How does a small protein take hold of a helix that is mostly polar and charged? That is the problem posed by our target, Holliday junction resolvase. The site mixes basic and acidic side chains with a little exposed hydrocarbon, and any polar group that a binder shields from water needs a new partner. Our binder is a nanobody. All the structures and binding effects here are computed, so take them as plausible guesses rather than measurements.

The target sequence is: MKTRSAKNKGKRLQNSVRDILLETFKDQLEPDDIKSTTMGESGEDIQLSPAARKLIPYAFECKNHEKLNIWSALEQAESNSEKGKPVLIFKRNRSKTYAVLEINDFIDLIK

The starting nanobody is: QVQLQESGGGLVQAGGSLRLSCAASGNTFGTQGMGWYRQAPGKEREFVAAIVLDEFTRYADSVKGRFTISRDNAKNTVYLQMNSLKPEDTAVYYCASVSRDYWGQGTQVTVSS

Co-folded model of the target and the binder:
């Protein structure tokens, strides 16, 4: 069970990812197109409208932990693959924020 | 709830600088993407700059290289450093969340030729 502080850190990361996406797509999408999922609810951490999914075909899993079991986090991200390509977003205190993609998905972005 | 208050506006000569501040209250400042918008008389409000997580920044083309957005989470404050000001920068400047749920009252910036 996560503490209140850990739940707040997780929500903060989810909201930051939502805001990065909203800013990046502000000319094409509206705020209602990209929502952060309530902590404790199942499913993708970022809720995308049908219009947003056409532009952002990814399923986001956000983790803000000092100690991360990356394999468990990747399995959780993979469980959402039917709605989009899984991506794990993670950070810890005082770190940059990183995105982890399956290698084929990453190669598809750069080829 | 989140409340936003801008300060730092005023009258400045072309080529000069100003630093705008946006003080925020509320529990969610550190998770909110924040931005600056401006509205000149008779024109629509336009995007100026945004910052998310101290590191993700975006700027309107008209201000790139002249304006810098930053934030200080300890002070719950977002800044807009405006350098090389032009008369065209004259507007009311608003601080807002990226989600556009929260807006400040605005601060007037007037750049004289």
């Amino acid at each position: 069970m996560k503490t209140r502080s850990a739940k707040n850190k997780g929500k903060r990361l989810q909201n930051s990812v939502r805001d990065i996406l909203l800013e990046t797509f502000k000319d094409q999408l509206e705020p209602d197109d990209i929502k952060s999922t309530t902590m404790g609810e199942s499913g993708e951490d970022i809720q995308l409208s049908p219009a947003a999914r056409k532009l952002i075909p990814y399923a986001f899993e956000c983790k803000n932990h000092e100690k991360l079991n990356i394999w468990s986090a990747l399995e959780q991200a993979e469980s959402n693959s039917e709605k989009g390509k899984p991506v794990l977003i993670f950070k810890r205190n005082r770190s940059k924020t990183y995105a982890v993609l399956e290698i084929n998905d990453f190669i598809d972005l750069i080829k | 709830q989140v409340q936003l208050q801008e300060s730092g506006g005023g009258l400045v000569q072309a080529g000069g600088s100003l630093r705008l501040s946006c003080a925020a209250s509320g529990n969610t400042f550190g998770t909110q993407g924040m931005g600056w918008y401006r509205q000149a008389p008779g024109k629509e409000r336009e995007f100026v700059a945004a910052i998310v997580l101290d590191e993700f920044t975006r700027y309107a083309d008209s201000v790139k290289g002249r304006f810098t957005i930053s934030r200080d989470n300890a002070k719950n404050t977002v800044y807009l450093q405006m350098n090389s000001l032009k008369p065209e920068d004259t507007a009311v400047y608003y601080c807002a969340s990226v989600s556009r749920d929260y807006w400040g009252q605005g601060t007037q910036v007037t750049v004289s030729s």

Numbering runs sequentially along each chain and follows no antibody scheme. At the start, the binder's Val52, Leu53 and Phe56 in CDR2 cover the target helix around Ser16 and Ile20. The backbone of binder Gly33 hydrogen-bonds to target Asp19, and several binder side chains surround target Glu23. Each design is made from, and compared with, the best so far, which I call the reference.

We begin in CDR1 with Gly30 to Ser. This variant is predicted to bind about as well as the reference. The glycine has no steady partner, and the serine only grazes target Arg12. Elsewhere, binder Glu55 gains hydrogen bonds to target Thr97, but with no clear net benefit, the reference stays.

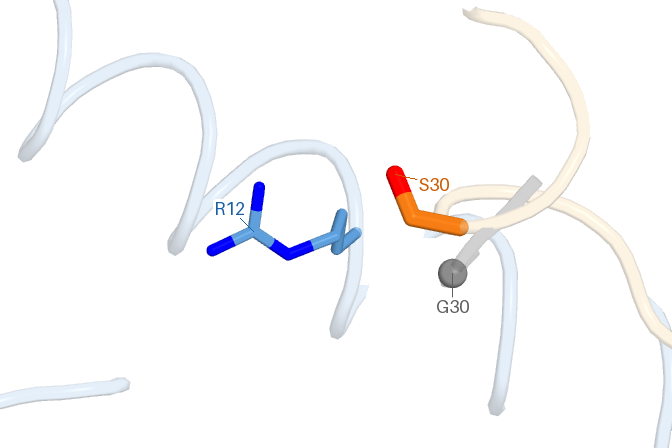
Gly30 to Ser near target Arg12, with the old side chain in gray, the new one in orange and target residues in blue. These views use one predicted model apiece and draw its polar contacts as dashes; the text goes by what most predictions agree on, which may be fewer bonds.

Next come Val98 to His and Ser99 to Ile, both in CDR3. The variant shows greatly reduced predicted binding. In the reference, Val98 rests against target Asp19 and Glu23, while Ser99 brushes the target around Leu22. The variant cannot be placed reliably. Extra bulk may crowd the helix, but we cannot say which substitution is responsible.

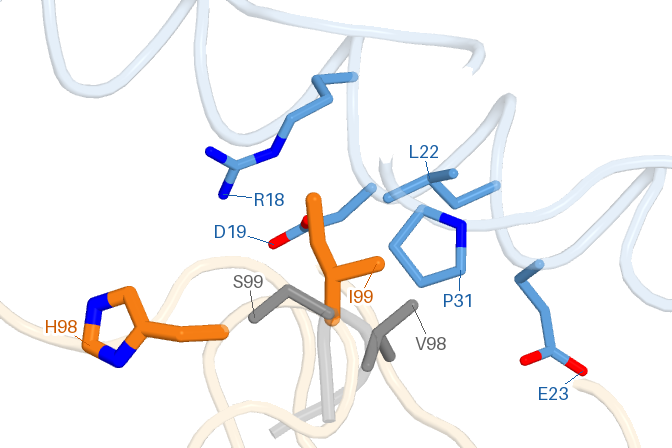
Val98 to His and Ser99 to Ile, overlaid on the reference pose near target Asp19, Leu22, Glu23 and Pro31.

With Phe56 to Tyr in CDR2, predicted binding goes down. The phenylalanine lies against target Ile20 and Glu23, and the tyrosine variant has no dependable binding geometry. Only a hydroxyl has been added, which suggests that this spot prefers a purely nonpolar ring.

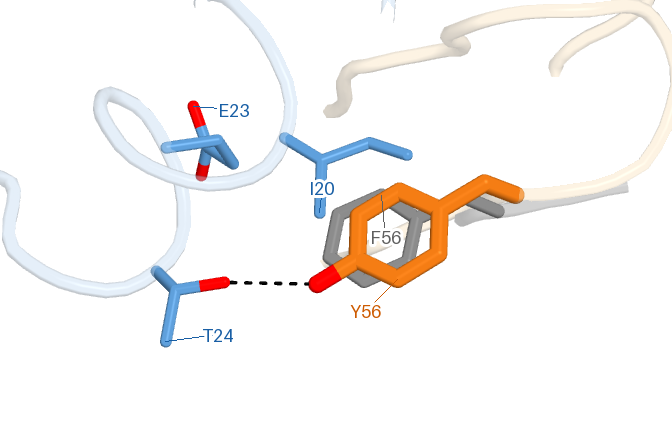
Phe56 to Tyr beside target Ile20, Glu23 and Thr24.

Now look at Glu55 to Thr with Arg58 to Asn, both in CDR2. The prediction is enhanced binding. Glu55 only skims target Lys96 and Thr97, and the threonine has no steady contact. Arg58 leans on target Glu23, and the shorter asparagine keeps that contact while adding a hydrogen bond. An amide donor suits a carboxylate, though the two substitutions are not tested separately. Both go forward into the new reference.

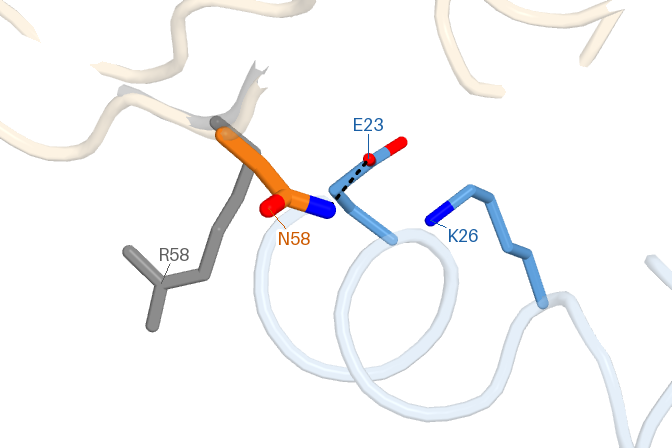
Arg58 to Asn beside target Glu23 and Lys26.

Modelling Gln32 to Thr in CDR1 with Val98 to Arg in CDR3 suggests far poorer binding. Gln32 lightly touches target Asp19, and Val98 sits against Asp19 and Glu23. Arginine might seem a natural partner for those acids, yet no convincing complex emerges. Perhaps there is too little room, although the threonine may also contribute.

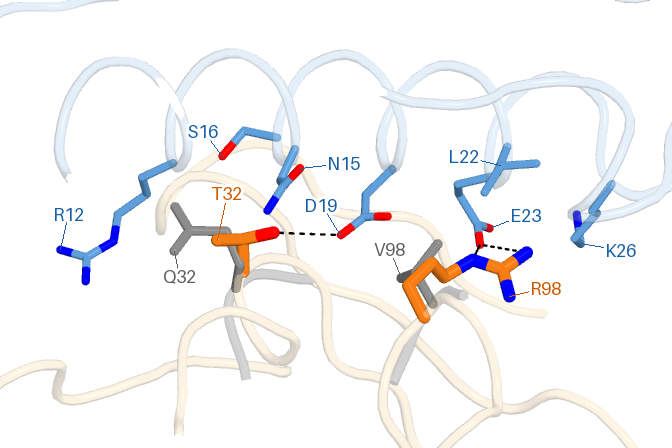
Val98 to Arg and Gln32 to Thr, with target residues including Asn15, Asp19 and Glu23.

The design with Leu53 to Arg in CDR2 and Arg100 to Gly in CDR3 is expected to bind far worse. In the reference, Leu53 covers target Ser16, while Arg100 forms a salt bridge with target Glu30 and rests on Pro31. Both side chains are replaced at once, and the variant's placement is too uncertain to separate their effects.

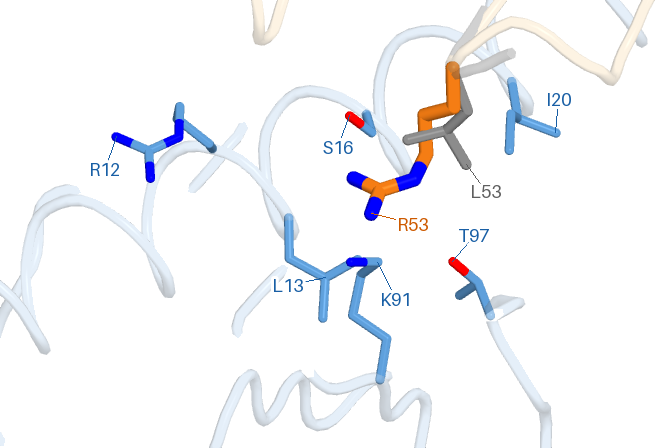
Leu53 to Arg, overlaid on the reference pose near target Leu13, Ser16, Ile20 and Thr97.

The Gly33 to Phe variant, in CDR1, shows sharply reduced binding in the prediction. Glycine brings its backbone close enough to hydrogen-bond to target Asp19. With phenylalanine there is no trustworthy arrangement, plausibly because a large ring prevents that close approach.

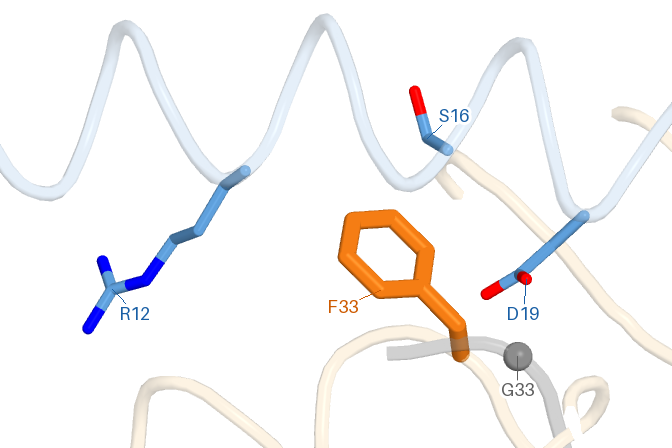
Gly33 to Phe beside target Arg12, Ser16 and Asp19.

For Phe56 to Ser, computed binding falls far below the reference. Serine is small and polar, a poor stand-in for a ring that covers target Ile20 and Glu23, and the binder finds no settled position. The lost nonpolar surface is the likely cause.

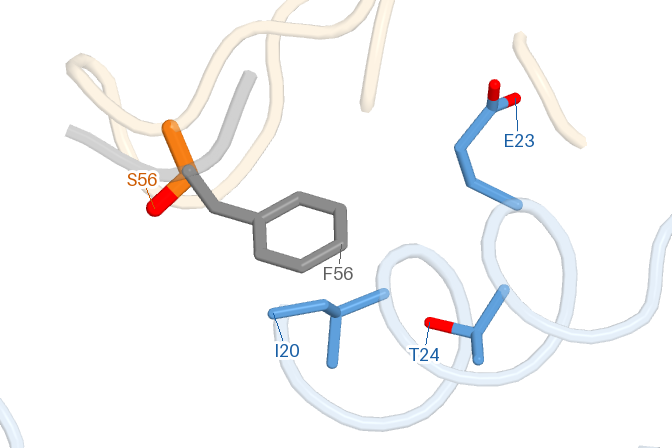
Phe56 to Ser beside target Ile20, Glu23 and Thr24.

Consider Asn58 to Phe. The prediction is reduced binding. The ring still touches target Glu23 but cannot hydrogen-bond to it, and binder Phe56 loses its own contact with that residue. A new backbone hydrogen bond from binder Thr31 to target Asn15 apparently does not compensate.

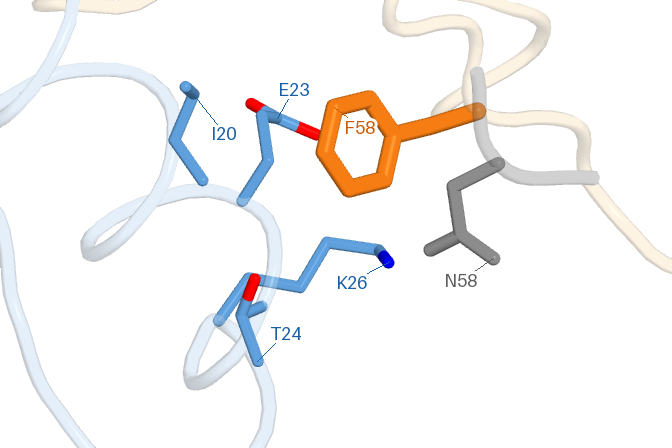
Asn58 to Phe among target Ile20, Glu23, Thr24 and Lys26.

Modelling Leu53 to Phe suggests poorer binding. Leucine rests on target Ser16, whereas phenylalanine also reaches Leu13 and Ile20. That looks like a good hydrophobic match, so the contacts do not explain the loss.

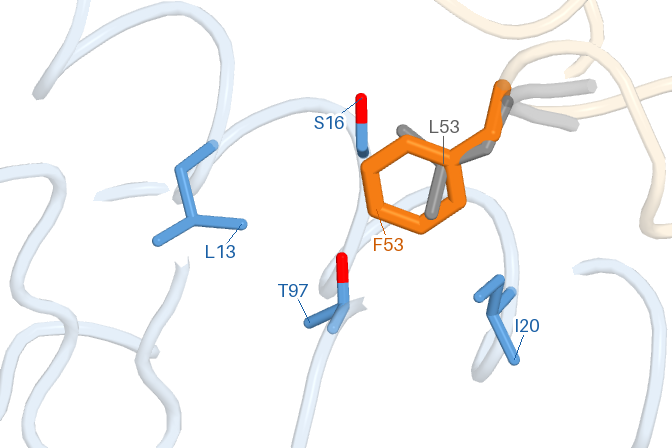
Leu53 to Phe among target Leu13, Ser16, Ile20 and Thr97.

The Arg100 to Asn variant is predicted to bind worse. Arginine reaches target Glu30 and Pro31, while the short, neutral asparagine makes no lasting contact. Charge, length or both could matter here.

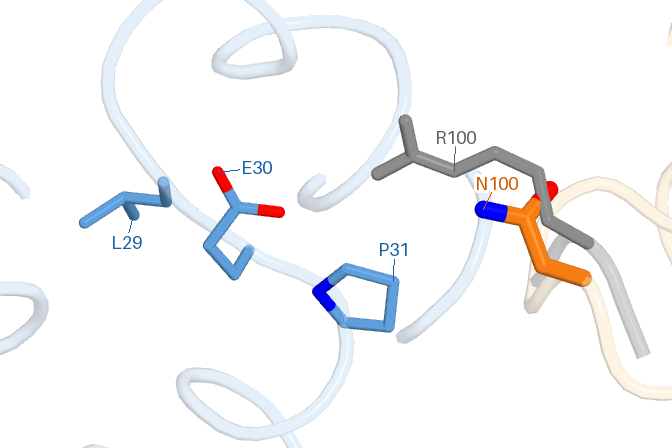
Arg100 to Asn near target Leu29, Glu30 and Pro31.

The design pairing Leu53 to Phe with Ser99 to Ile shows reduced predicted binding. Phe53 again extends from target Ser16 to Leu13 and Ile20. Ile99 trades the serine's faint contacts with target Asp19, Leu22 and Pro31 for packing against Arg18. Phe53 is unfavorable alone, and the isoleucine does not rescue it.

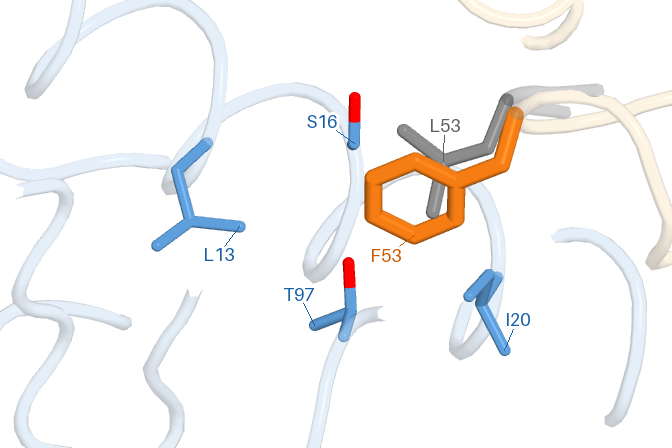
Leu53 to Phe in the paired design, with target Leu13, Ser16, Ile20 and Thr97.

With Leu53 to Asn and Asn58 to Glu, predicted binding is far down. Asn53 only grazes target Ser16 and Ile20, where leucine packs against Ser16. Glu58 gains a salt bridge to target Lys26, but gives up the hydrogen bond to Glu23 and sets a negative charge beside that acid. Repulsion and looser packing may both contribute.

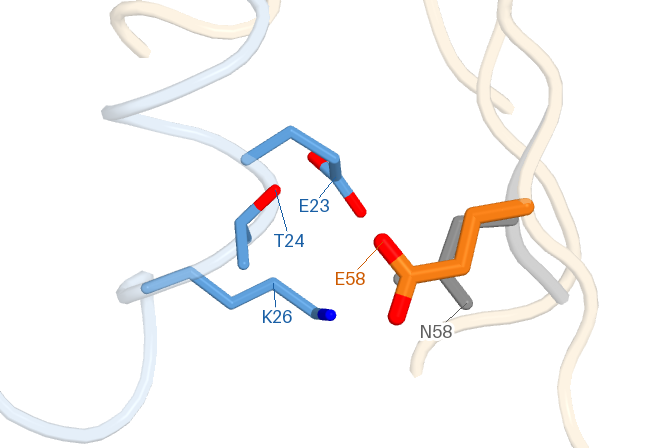
Asn58 to Glu beside target Glu23, Thr24 and Lys26.

Turn to Ala50 to Glu with Asn58 to Gly, also in CDR2. The prediction is much weaker binding. Both original residues touch target Glu23, and the variant has no reliable fit. Chemically, the pair removes a hydrogen-bond donor and probably brings one carboxylate up against another, either of which could be costly.

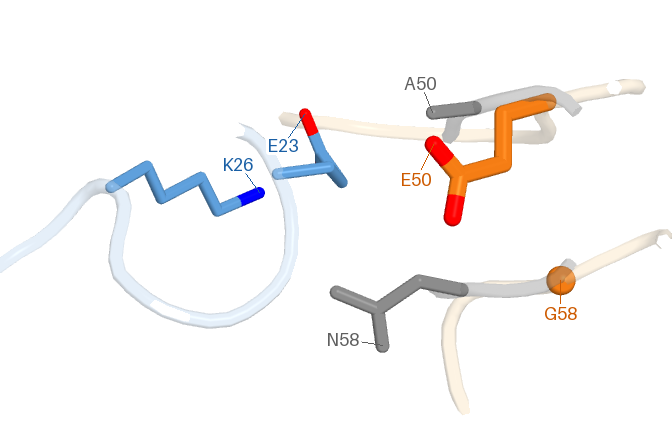
Asn58 to Gly and Ala50 to Glu near target Glu23 and Lys26.

Modelling Arg100 to Lys suggests roughly unchanged binding, and the reference stays. Lysine loses the salt bridge to target Glu30 and only brushes Pro31. Set beside the asparagine result, this suggests that a long, positive side chain matters more than that particular bridge.

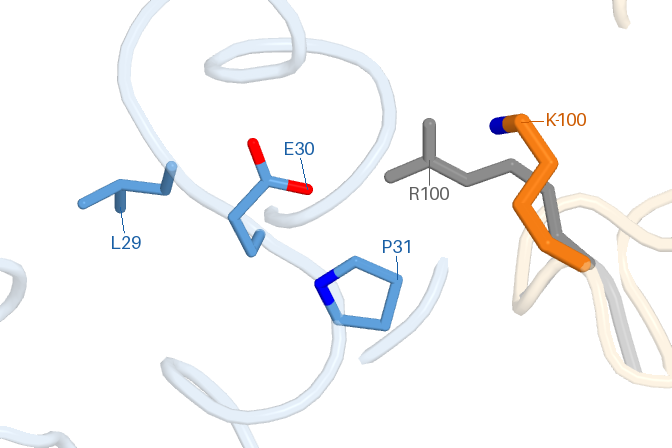
Arg100 to Lys near target Leu29, Glu30 and Pro31.

The Phe29 to Asp variant, in CDR1, is predicted to bind better. Phenylalanine has no steady partner, whereas aspartate meets target Lys11 in a salt bridge and makes a backbone hydrogen bond with Asn15. Binder Gln32 also settles against target Arg12 and Asn15, while binder Arg100 loses its packing on target Pro31. An acid seems to suit this basic end of the helix, and the design becomes the reference.

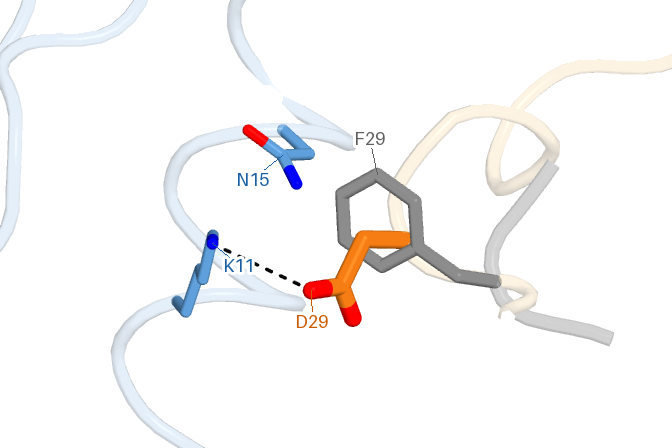
Phe29 to Asp beside target Lys11 and Asn15.

The Phe56 to Leu variant shows reduced predicted binding. Leucine keeps the contact with target Ile20 but loses Glu23. The effects spread: binder Phe47, Val52 and Leu53 lose contact with target Glu23, Ser16 and Thr97, respectively. Binder Gln32 gains a hydrogen bond to target Ser16, and binder Arg100 regains target Glu30 and Pro31. Hydrophobicity alone seems insufficient, and the ring's shape may help seat its neighbors.

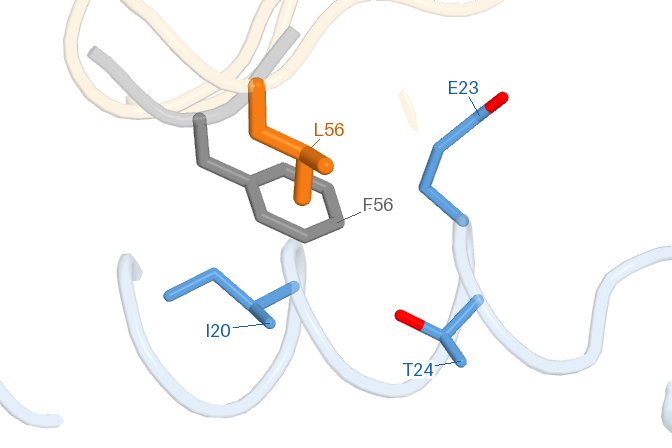
Phe56 to Leu beside target Ile20, Glu23 and Thr24.

With Gly30 to Ser on the current reference, predicted binding goes up, and the substitution is kept. Glycine only skims target Arg18, whereas serine forms a backbone hydrogen bond with it. Binder Asp29 meanwhile stops packing against target Lys11. This same substitution makes little difference in the starting design, so context matters, perhaps because Asp29 has repositioned the loop.

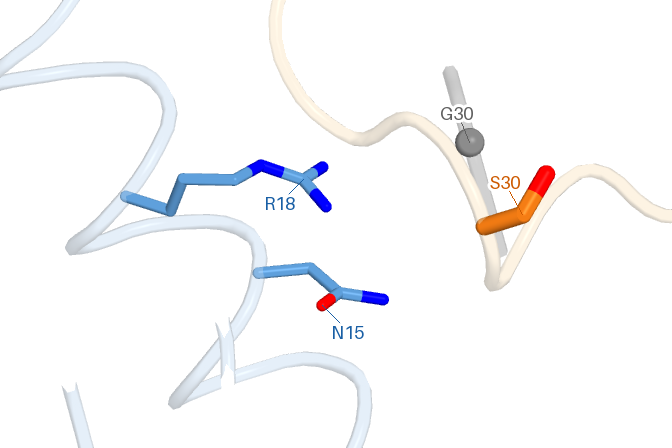
Gly30 to Ser beside target Asn15 and Arg18.

That design is the best overall. It carries Phe29 to Asp, Gly30 to Ser, Glu55 to Thr and Arg58 to Asn, and it is predicted to bind far better than the start, with a confidently modelled interface. In this complex, the salt bridge from binder Asp29 goes to target Arg12.

Its sequence is: QVQLQESGGGLVQAGGSLRLSCAASGNTDSTQGMGWYRQAPGKEREFVAAIVLDTFTNYADSVKGRFTISRDNAKNTVYLQMNSLKPEDTAVYYCASVSRDYWGQGTQVTVSS

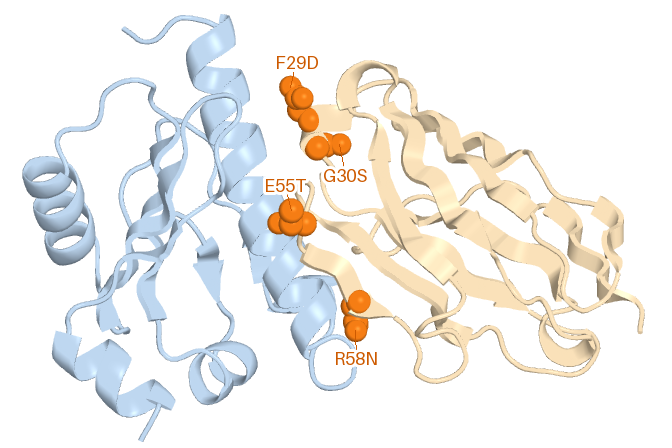
The whole final complex, with the target in pale blue, the binder in pale orange and side chains that differ from the start as orange spheres.

So what does this target want from a binder? At the basic end of the helix, the predictions favor an acid at binder position 29 with serine beside it, and CDR1 backbone hydrogen bonds with target Asn15, Arg18 and Asp19. In the middle, they favor a nonpolar cover of binder Val52, Leu53 and Phe56 over target Ser16 and Ile20. Around target Glu23, they favor a neutral hydrogen-bond donor at binder position 58, alongside Phe47 and the compact Ala50 and Val98. A long, positive side chain appears useful at binder position 100, although it is not among the final design's main contacts.

The predictions argue against bulk at binder position 33, phenylalanine at 53 or 58, and tyrosine, serine or leucine at 56. More tentatively, since the evidence comes from paired substitutions, they also disfavor polar residues at 53, large ones at 98, and acids facing target Glu23.